The binder covers a mostly helical surface of a FadR/GntR family transcriptional regulator from Alteromonadales. The helix near the start of the target chain runs through this surface, with a hydrophobic, tyrosine-rich patch on one side and a more polar stretch on the other.

Target sequence: MNRSYNAIQILELRLSVEVEMGGMAAERRTEEQMEEITKCMISMEEKGKNGEDSISEDFAFHKAIANASGNPYFVRLIEYIGSGVIPAREMITQYSNSFNNEKLLSVIQGEHRQIWRAIKNHDKSSAREAIKEHLGNSINRHIQIKEQHSAAS

The starting binder has 68 residues and meets the target through three helices and the loop between the second and third.

Starting sequence: MTSKELLKEFREKSSKTKSMKDGIKLFIKYAKEWRKLGDNTYETDPELVPKLEEFLEEMEKEDKENNQ

Computed backbone of the complex, before any changes:
């Protein structure tokens, strides 16, 4: 049974492990693995562009990077915790109008493209930094949403 | 320490971990501290830490089998 975890908790876990995962992926990825990462990123972007939820596609992008790291425990961890995380943009969709949602989507897609570019270029330090920035931003966005809801009550 | 101070400390330490196992251990440590504070924004689902502890046990068991 998949369980919905608090998104901040899962993002914090991901931060603690994924900076190293992304660095390893940039260093070790094969061309075939890079093609899969690219395919997953494009699929995620297409879902967002169509206004569709992209939870499964975000998971697939993340898993493809884990696979490229060459450490099977990263893949097993990602599968073990599952797709219980609702990505920040889907959470924010509940609290934002369509215009704000489109701008946020563009920012998040840009963050994903920075990770993708670093891995494509075999740039270990840029991959680590891009992932750190993306997950840090995601945590901050979730915290801001929760604090705004608490203050409104 | 506040939940925000713990998160800042966690982020600083997590950028320095050099293994997945150490990353998970670091998270478990901070998840327990966040739970003690009771801050709903940062509070950890009570099932997540036991699940991760089980995952760590499986990793360590397999590491011992591989080192024989």
């Amino acid at each position: 049974m998949n369980r919905s975890y608090n998104a901040i908790q899962i993002l914090e876990l991901r931060l603690s492990v994924e900076v190293e995962m992304g660095g390893m992926a940039a260093e070790r990825r094969t061309e075939e693995q890079m093609e899969e990462i690219t395919k997953c990123m494009i699929s995620m972007e297409e879902k967002g562009k169509n206004g569709e939820d992209s939870i499964s596609e975000d998971f697939a992008f993340h898993k493809a990077i884990a696979n490229a790291s060459g450490n099977p425990y990263f893949v097993r961890l990602i599968e073990y915790i599952g797709s219980g995380v609702i990505p920040a943009r889907e959470m924010i969709t509940q609290y934002s109008n369509s215009f704000n949602n489109e701008k946020l989507l563009s920012v998040i897609q840009g963050e994903h493209r920075q990770i993708w570019r670093a891995i494509k270029n075999h740039d270990k330090s840029s991959a680590r930094e891009a992932i750190k920035e993306h997950l840090g931003n995601s945590i901050n966005r979730h915290i801001q949403i929760k604090e705004q809801h608490s203050a409104a009550s | 320490m506040t939940s925000k101070e713990l998160l800042k400390e966690f982020r600083e330490k997590s950028s320095k971990t050099k293994s997945m196992k150490d990353g998970i251990k670091l998270f478990i440590k901070y998840a327990k501290e966040w739970r003690k504070l009771g801050d709903n924004t940062y509070e950890t689902d009570p099932e997540l830490v036991p699940k991760l502890e089980e995952f760590l046990e499986e990793m360590e068991k397999e590491d011992k089998e591989n080192n024989q």

All structures and binding changes described here are computational predictions, not measurements. Each trial is compared with the baseline, the best design up to that point.

## Trial 1: position 54

Mutating glutamate 54 to isoleucine, in the binder's third helix, is predicted to be harmful. The glutamate only grazes target Tyr80, yet the variant has no reliable binding pose. So faint a contact does not explain the result, although a β-branched side chain may suit the helix less well.

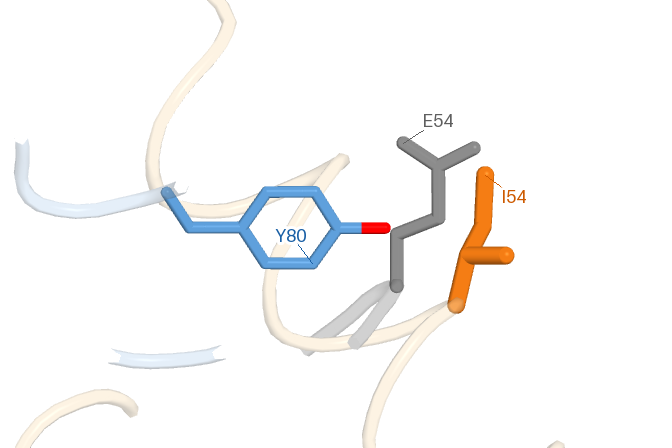
Glutamate 54 to isoleucine beside target Tyr80, with the old side chain in gray, the new one in orange and the target in blue. In every panel, a dashed line is a polar contact in that particular model; only those that persist from model to model count as bonds in the text.

## Trial 2: position 51

Changing lysine 51 to glutamate is predicted to be harmless, with no clear gain. This third-helix lysine hydrogen bonds to target Tyr5 and rests against Tyr80. Glutamate keeps the Tyr80 contact and trades the hydrogen bond for a salt bridge with target Arg3, so either charge appears to find a partner. The baseline keeps lysine.

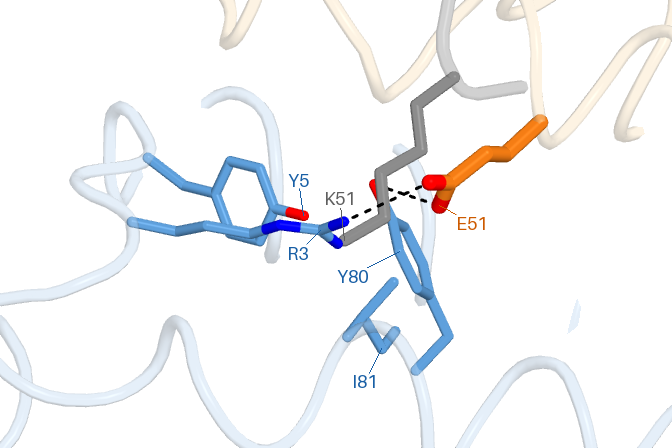
Lysine 51 to glutamate, with target Arg3, Tyr5, Tyr80 and Ile81.

## Trial 3: position 4

In the first helix, lysine 4 to tyrosine is predicted to be damaging. The lysine forms a salt bridge with target Glu147, which an uncharged ring cannot reproduce. The variant cannot be placed on the target with confidence, suggesting that this charge pair helps secure the helix.

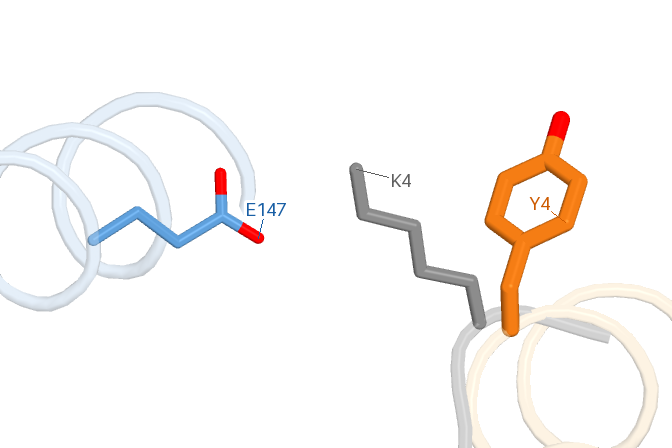
Lysine 4 to tyrosine near target Glu147, with the variant laid onto the baseline pose.

## Trial 4: position 52

Replacing leucine 52 with proline is predicted to be harmful. The leucine lies against target Leu13, and no dependable pose emerges without it. Proline shortens the side chain and removes a backbone hydrogen bond donor within the third helix, so both packing and helix shape may suffer.

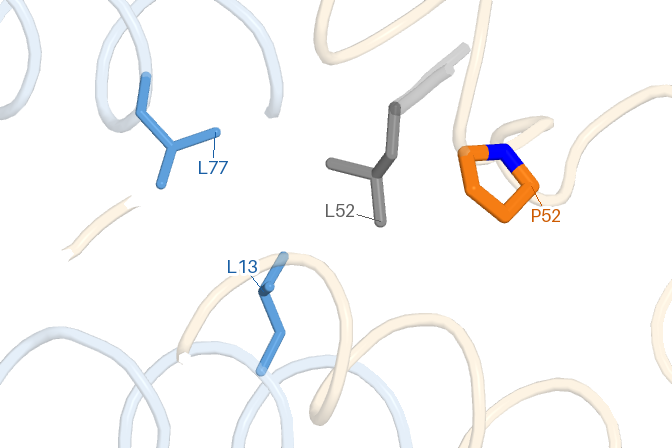
Leucine 52 to proline, overlaid on the baseline pose, with target Leu13 and Leu77.

## Trial 5: position 27

The mutation of phenylalanine 27 to valine is predicted to be damaging. From the second helix, the ring spans target Gln9, Glu12 and Leu13, whereas the valine variant has no well-defined pose. Valine is also hydrophobic, but it is probably too short to cover this part of the target helix.

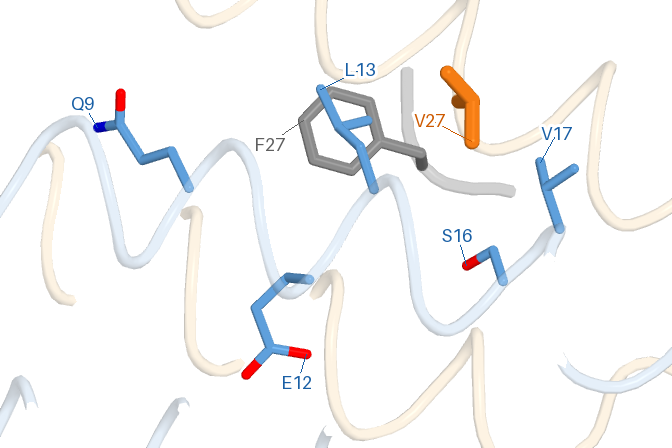
Phenylalanine 27 to valine, with target Gln9, Glu12, Leu13, Ser16 and Val17.

## Trial 6: position 20

Substituting methionine 20 with histidine is predicted to be harmful. This second-helix methionine sits in a hydrophobic patch formed by target Val17, Tyr73, Phe74 and Leu77. With histidine the placement of the binder becomes uncertain, plausibly because a rigid, polar ring fits the patch poorly.

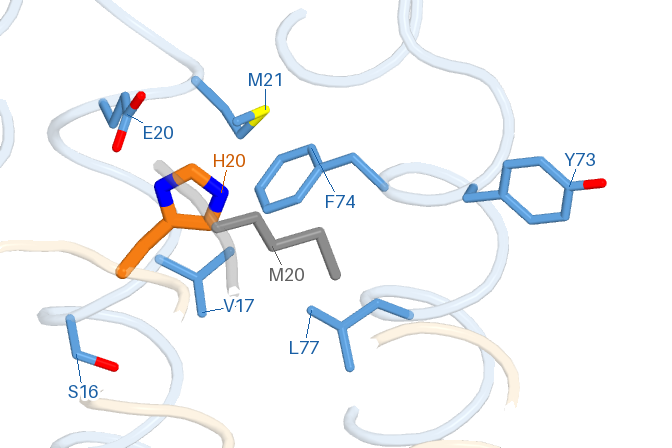
Methionine 20 to histidine, with target residues including Val17, Tyr73, Phe74 and Leu77.

## Trial 7: position 10

Phenylalanine 10 to tyrosine, in the first helix, is predicted to be tolerated, leaving binding about the same. Phenylalanine presses on target Glu12 and Ser16, while tyrosine only brushes Ser16. Binder Ser15 and Gly23 also lose contacts, but loop residues Glu43 and Asp45 gain them with target Tyr5 and Asn6, respectively. These changes may offset one another, and the mutation is not kept.

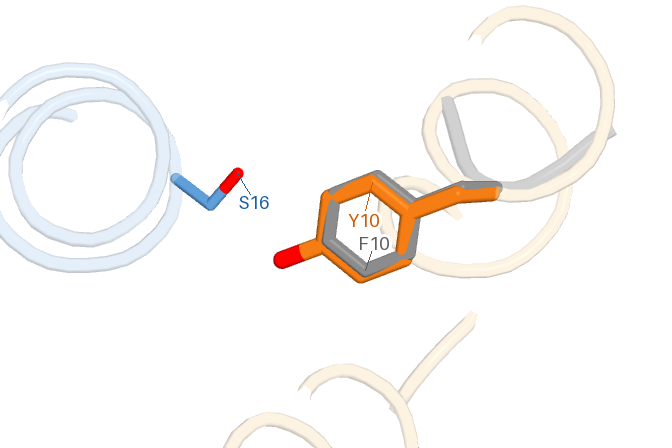
Phenylalanine 10 to tyrosine near target Ser16, with the earlier binder laid onto the new pose.

## Trial 8: position 24

Exchanging isoleucine 24 for glutamine is predicted to be damaging. The isoleucine, in the second helix, makes a nonpolar contact with target Leu77, and the variant yields no trustworthy pose. An amide probably pays a cost for leaving water here, since leucine offers it no hydrogen bond partner.

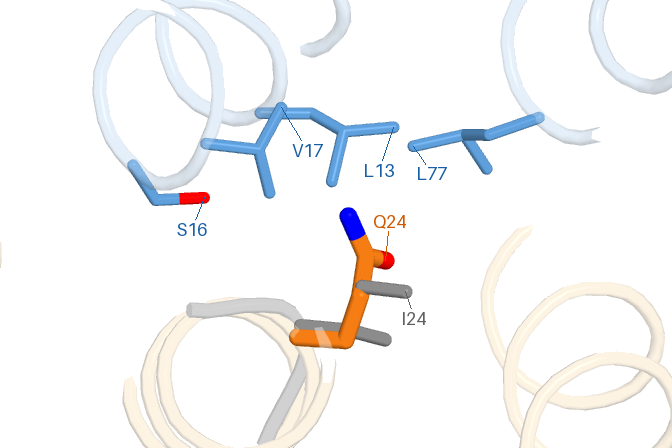
Isoleucine 24 to glutamine, overlaid on the baseline pose, with target Leu13, Ser16, Val17 and Leu77.

## Trial 9: position 40

In the loop, asparagine 40 to proline is predicted to be strongly advantageous. Asparagine has no consistent contact with the target, whereas the proline's backbone accepts a hydrogen bond from target Lys146. Elsewhere, binder Leu7 takes over the contact with target Ile139 from Arg11, which now meets target Gly136, and binder Asp63 hydrogen bonds to target Tyr73.

Because proline restricts the backbone, it may hold the loop in a shape that seats the whole binder better. This design becomes the baseline.

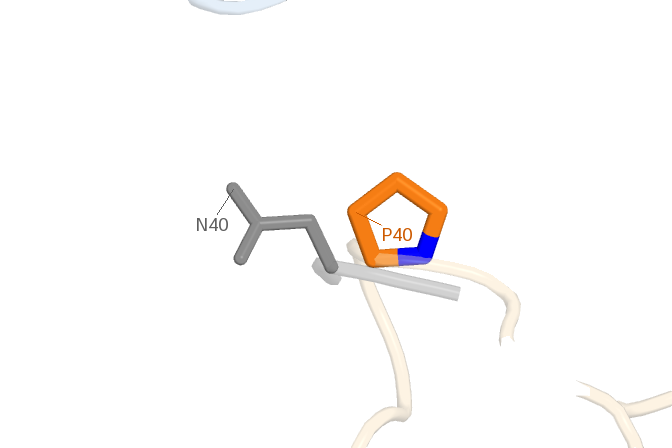
Asparagine 40 to proline, with no target residue close enough to be drawn.

## Trial 10: position 55

Converting phenylalanine 55 to tyrosine is predicted to be harmful. The third-helix phenylalanine packs against target Arg76, Leu77 and Tyr80. Tyrosine hydrogen bonds to the backbone of Tyr73 and Leu77 but keeps only the packing on Leu77, and binder Glu54 loses the hydrogen bond it now makes to Tyr80. Accommodating the hydroxyl seems to cost more in packing than the new bonds return.

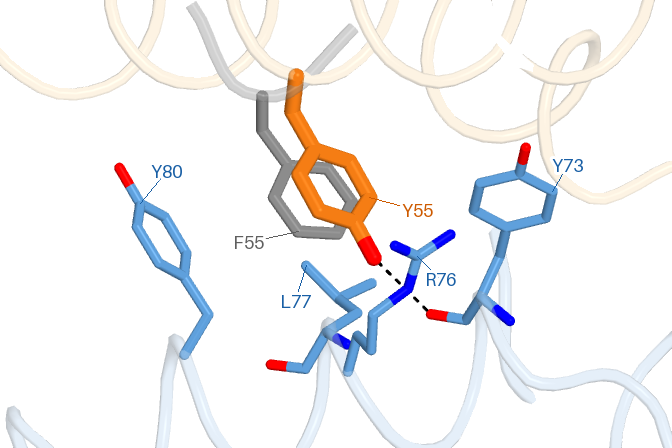
Phenylalanine 55 to tyrosine, with target Tyr73, Arg76, Leu77 and Tyr80.

## Trial 11: position 45

Aspartate 45 to leucine is predicted to be severely damaging. This loop residue lies against target Tyr5 and hydrogen bonds through its backbone to Gln9, and the variant has no credible pose. Aspartate often stabilizes turns and the starts of helices, so leucine may disturb the backbone shape that presents these contacts.

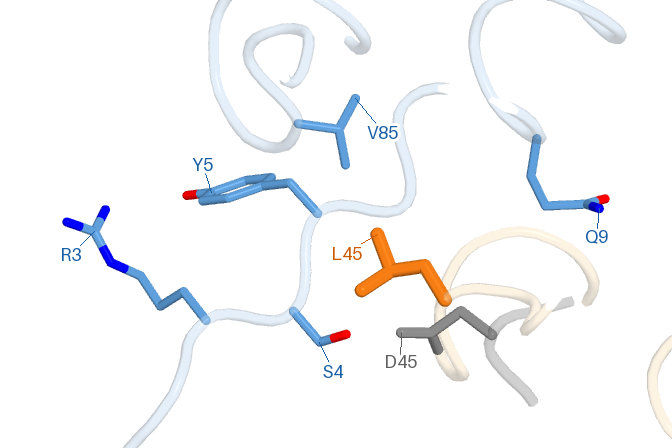
Aspartate 45 to leucine, with target residues including Arg3, Tyr5 and Gln9.

## Trial 12: position 20

The change from methionine 20 to leucine is predicted to be helpful. Leucine keeps the contacts with target Val17, Tyr73 and Phe74 but no longer reaches Leu77, and the bond between binder Asp63 and Tyr73 disappears. The contacts alone do not account for the gain. Leucine may fit more snugly, being nonpolar like methionine but less flexible. It joins Pro40 in the baseline.

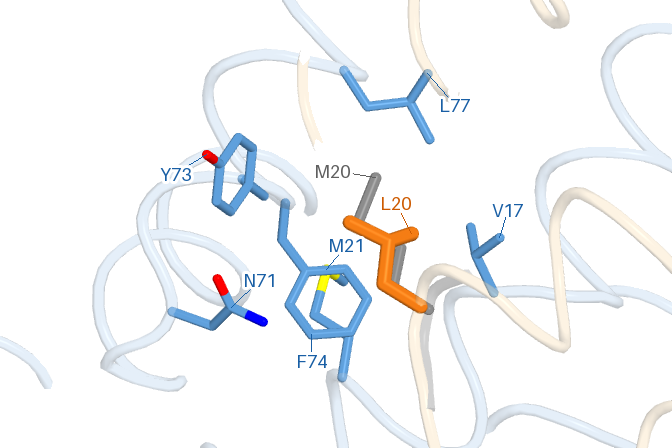
Methionine 20 to leucine, with target residues including Val17, Tyr73, Phe74 and Leu77.

## Trial 13: position 20

Mutating leucine 20 to glutamate is predicted to be very harmful. A carboxylate replaces the hydrocarbon resting on target Val17, Tyr73 and Phe74, and the binder no longer docks convincingly. Burying a charge among these side chains is the likely penalty. The baseline keeps leucine.

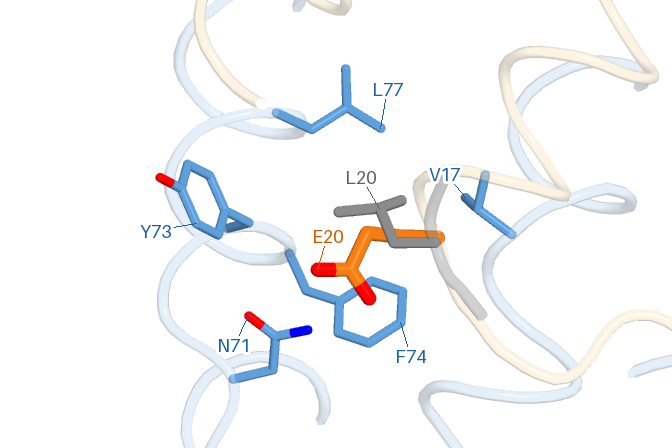
Leucine 20 to glutamate, overlaid on the baseline pose, with target Val17, Asn71, Tyr73, Phe74 and Leu77.

## Trial 14: position 23

In the second helix, glycine 23 to lysine is predicted to be advantageous. Glycine offers only a backbone hydrogen bond to target Ser16. Lysine hydrogen bonds to both the backbone and the side chain of Ser16, and it packs along Ser16 and Val17. It probably fills space that glycine leaves empty, and it generally favors helices more.

The pose also shifts. Binder Lys4 regains its salt bridge with target Glu147, Leu7 moves from target Ile139 to Ile8 and Gln9, and Phe10 and Arg11 leave target Ser16 and Gly136, respectively. The benefit may therefore be partly indirect. Lys23 is carried forward with Leu20 and Pro40.

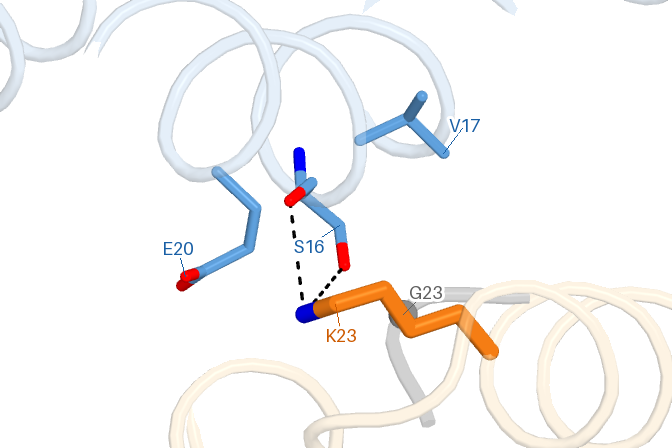
Glycine 23 to lysine, with target Ser16, Val17 and Glu20.

## Trial 15: position 20

Replacing leucine 20 with arginine is predicted to be highly damaging. Arginine forms a salt bridge with the target's Glu20 and still touches Phe74, but gives up Val17 and Tyr73. Binder Lys23 loses a hydrogen bond to target Ser16, while Phe10 returns to that serine. Taken with histidine and glutamate, this suggests that the site needs nonpolar packing, even when a charge can find a partner.

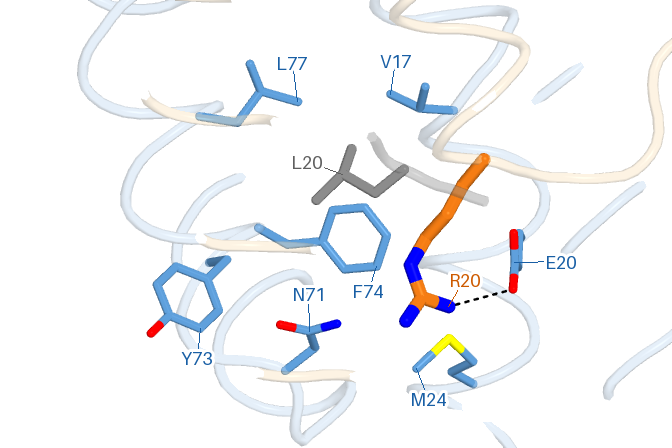
Leucine 20 to arginine, with target residues including Val17, Glu20, Tyr73 and Phe74.

## Trial 16: position 54

Glutamate 54 to leucine is predicted to be harmless, though it brings no improvement and is not adopted. The glutamate's hydrogen bond to target Tyr80 gives way to a marginal contact, so that bond appears dispensable. The contrast with isoleucine could reflect leucine's better fit in helices, but the two are tested on different baselines.

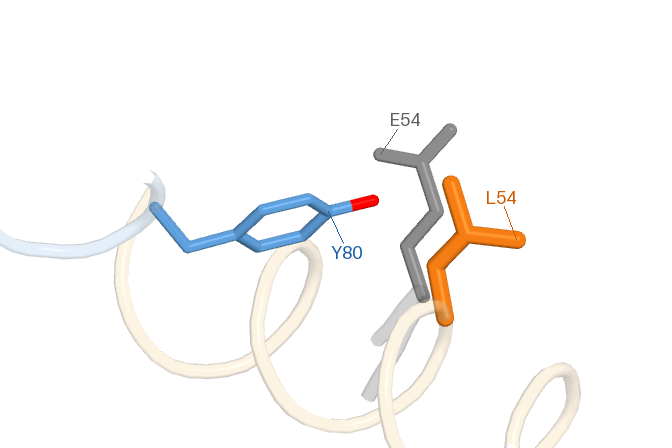
Glutamate 54 to leucine beside target Tyr80.

## Trial 17: position 58

Changing glutamate 58 to histidine, in the third helix, is predicted to be tolerated, with little effect either way. A salt bridge with target Arg76 is lost, and histidine only skims Tyr73 and Arg76. Binder Glu62 also pairs with Arg76, which may make this bridge redundant. The baseline is unchanged.

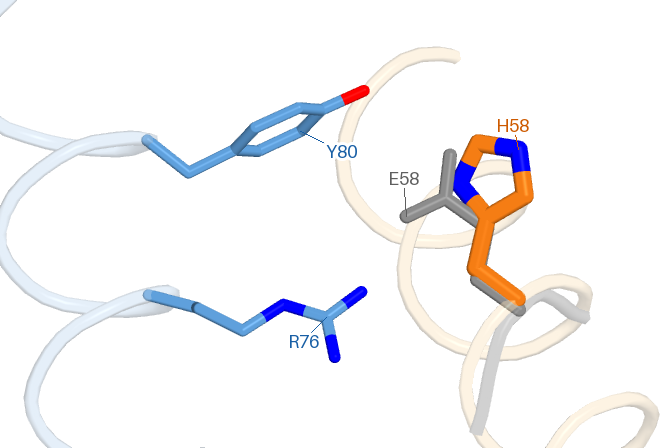
Glutamate 58 to histidine, with target Arg76 and Tyr80.

## Trial 18: position 43

Shortening loop residue glutamate 43 to alanine is predicted to be markedly harmful. Alanine still touches target Tyr5, but the backbone-to-backbone hydrogen bond with Asn6 is gone. Binder Lys4 also parts from target Glu147, and Leu7 from Ile8 and Gln9. New contacts from binder Phe10, Lys23 and Thr41 apparently fail to compensate. Since alanine has the same backbone atoms, the glutamate side chain probably acts indirectly by positioning the loop, and it stays in the baseline.

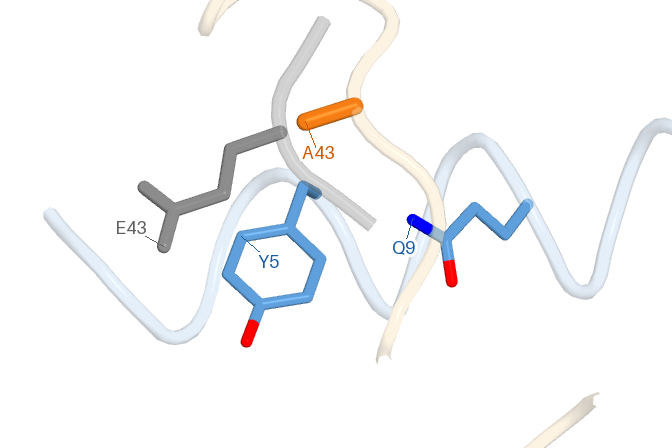
Glutamate 43 to alanine near target Tyr5 and Gln9, with the earlier binder laid onto the new pose.

## Trial 19: position 58

The mutation of glutamate 58 to phenylalanine is predicted to be harmless, with binding essentially unchanged. The ring lies against target Tyr73 and Arg76 in place of the salt bridge. As with histidine, the position appears not to depend on charge, and the added packing brings no clear benefit. Glutamate is retained.

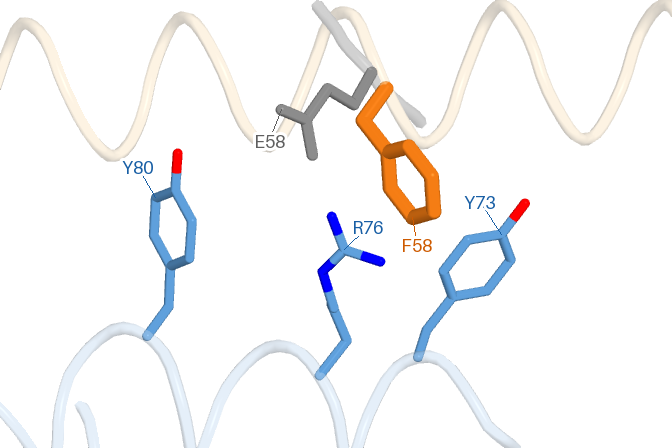
Glutamate 58 to phenylalanine, with target Tyr73, Arg76 and Tyr80.

## Final design and target preferences

The best design combines asparagine 40 to proline, methionine 20 to leucine and glycine 23 to lysine. It is predicted to bind far better than the starting design, through a confidently modelled interface.

Final sequence: MTSKELLKEFREKSSKTKSLKDKIKLFIKYAKEWRKLGDPTYETDPELVPKLEEFLEEMEKEDKENNQ

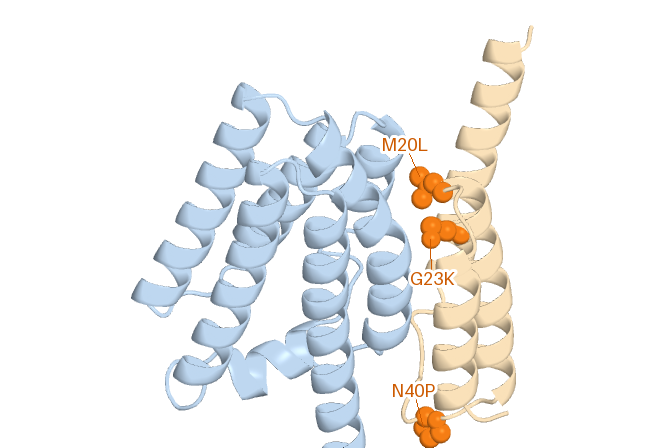
The final complex, with the target in pale blue, the binder in pale orange and the side chains that differ from the start as orange spheres.

The predictions favor a nonpolar center over target Leu13, Val17, Tyr73, Phe74 and Leu77. The binder supplies it with Leu20, Ile24, Phe27, Leu52 and Phe55. They disfavor polar or charged residues at 20, an amide at 24, a small side chain at 27, proline at 52 and an added hydroxyl at 55.

Around this center, the predictions favor binder Lys23 against target Ser16 and Lys4 opposite target Glu147. In the loop they favor Pro40, Glu43 and Asp45, apparently for backbone shape. Pro40 has no steady target contact in the final model, where its neighbors from Thr41 to Pro46 meet the target, chiefly at Tyr5, Asn6 and Gln9.

Binder positions 10, 51, 54 and 58 allow some variation without predicted gain, although isoleucine at 54 is disfavored. Overall, the predictions favor preserving the nonpolar packing and the loop, and avoiding new hydrogen bonds or salt bridges that come at their expense.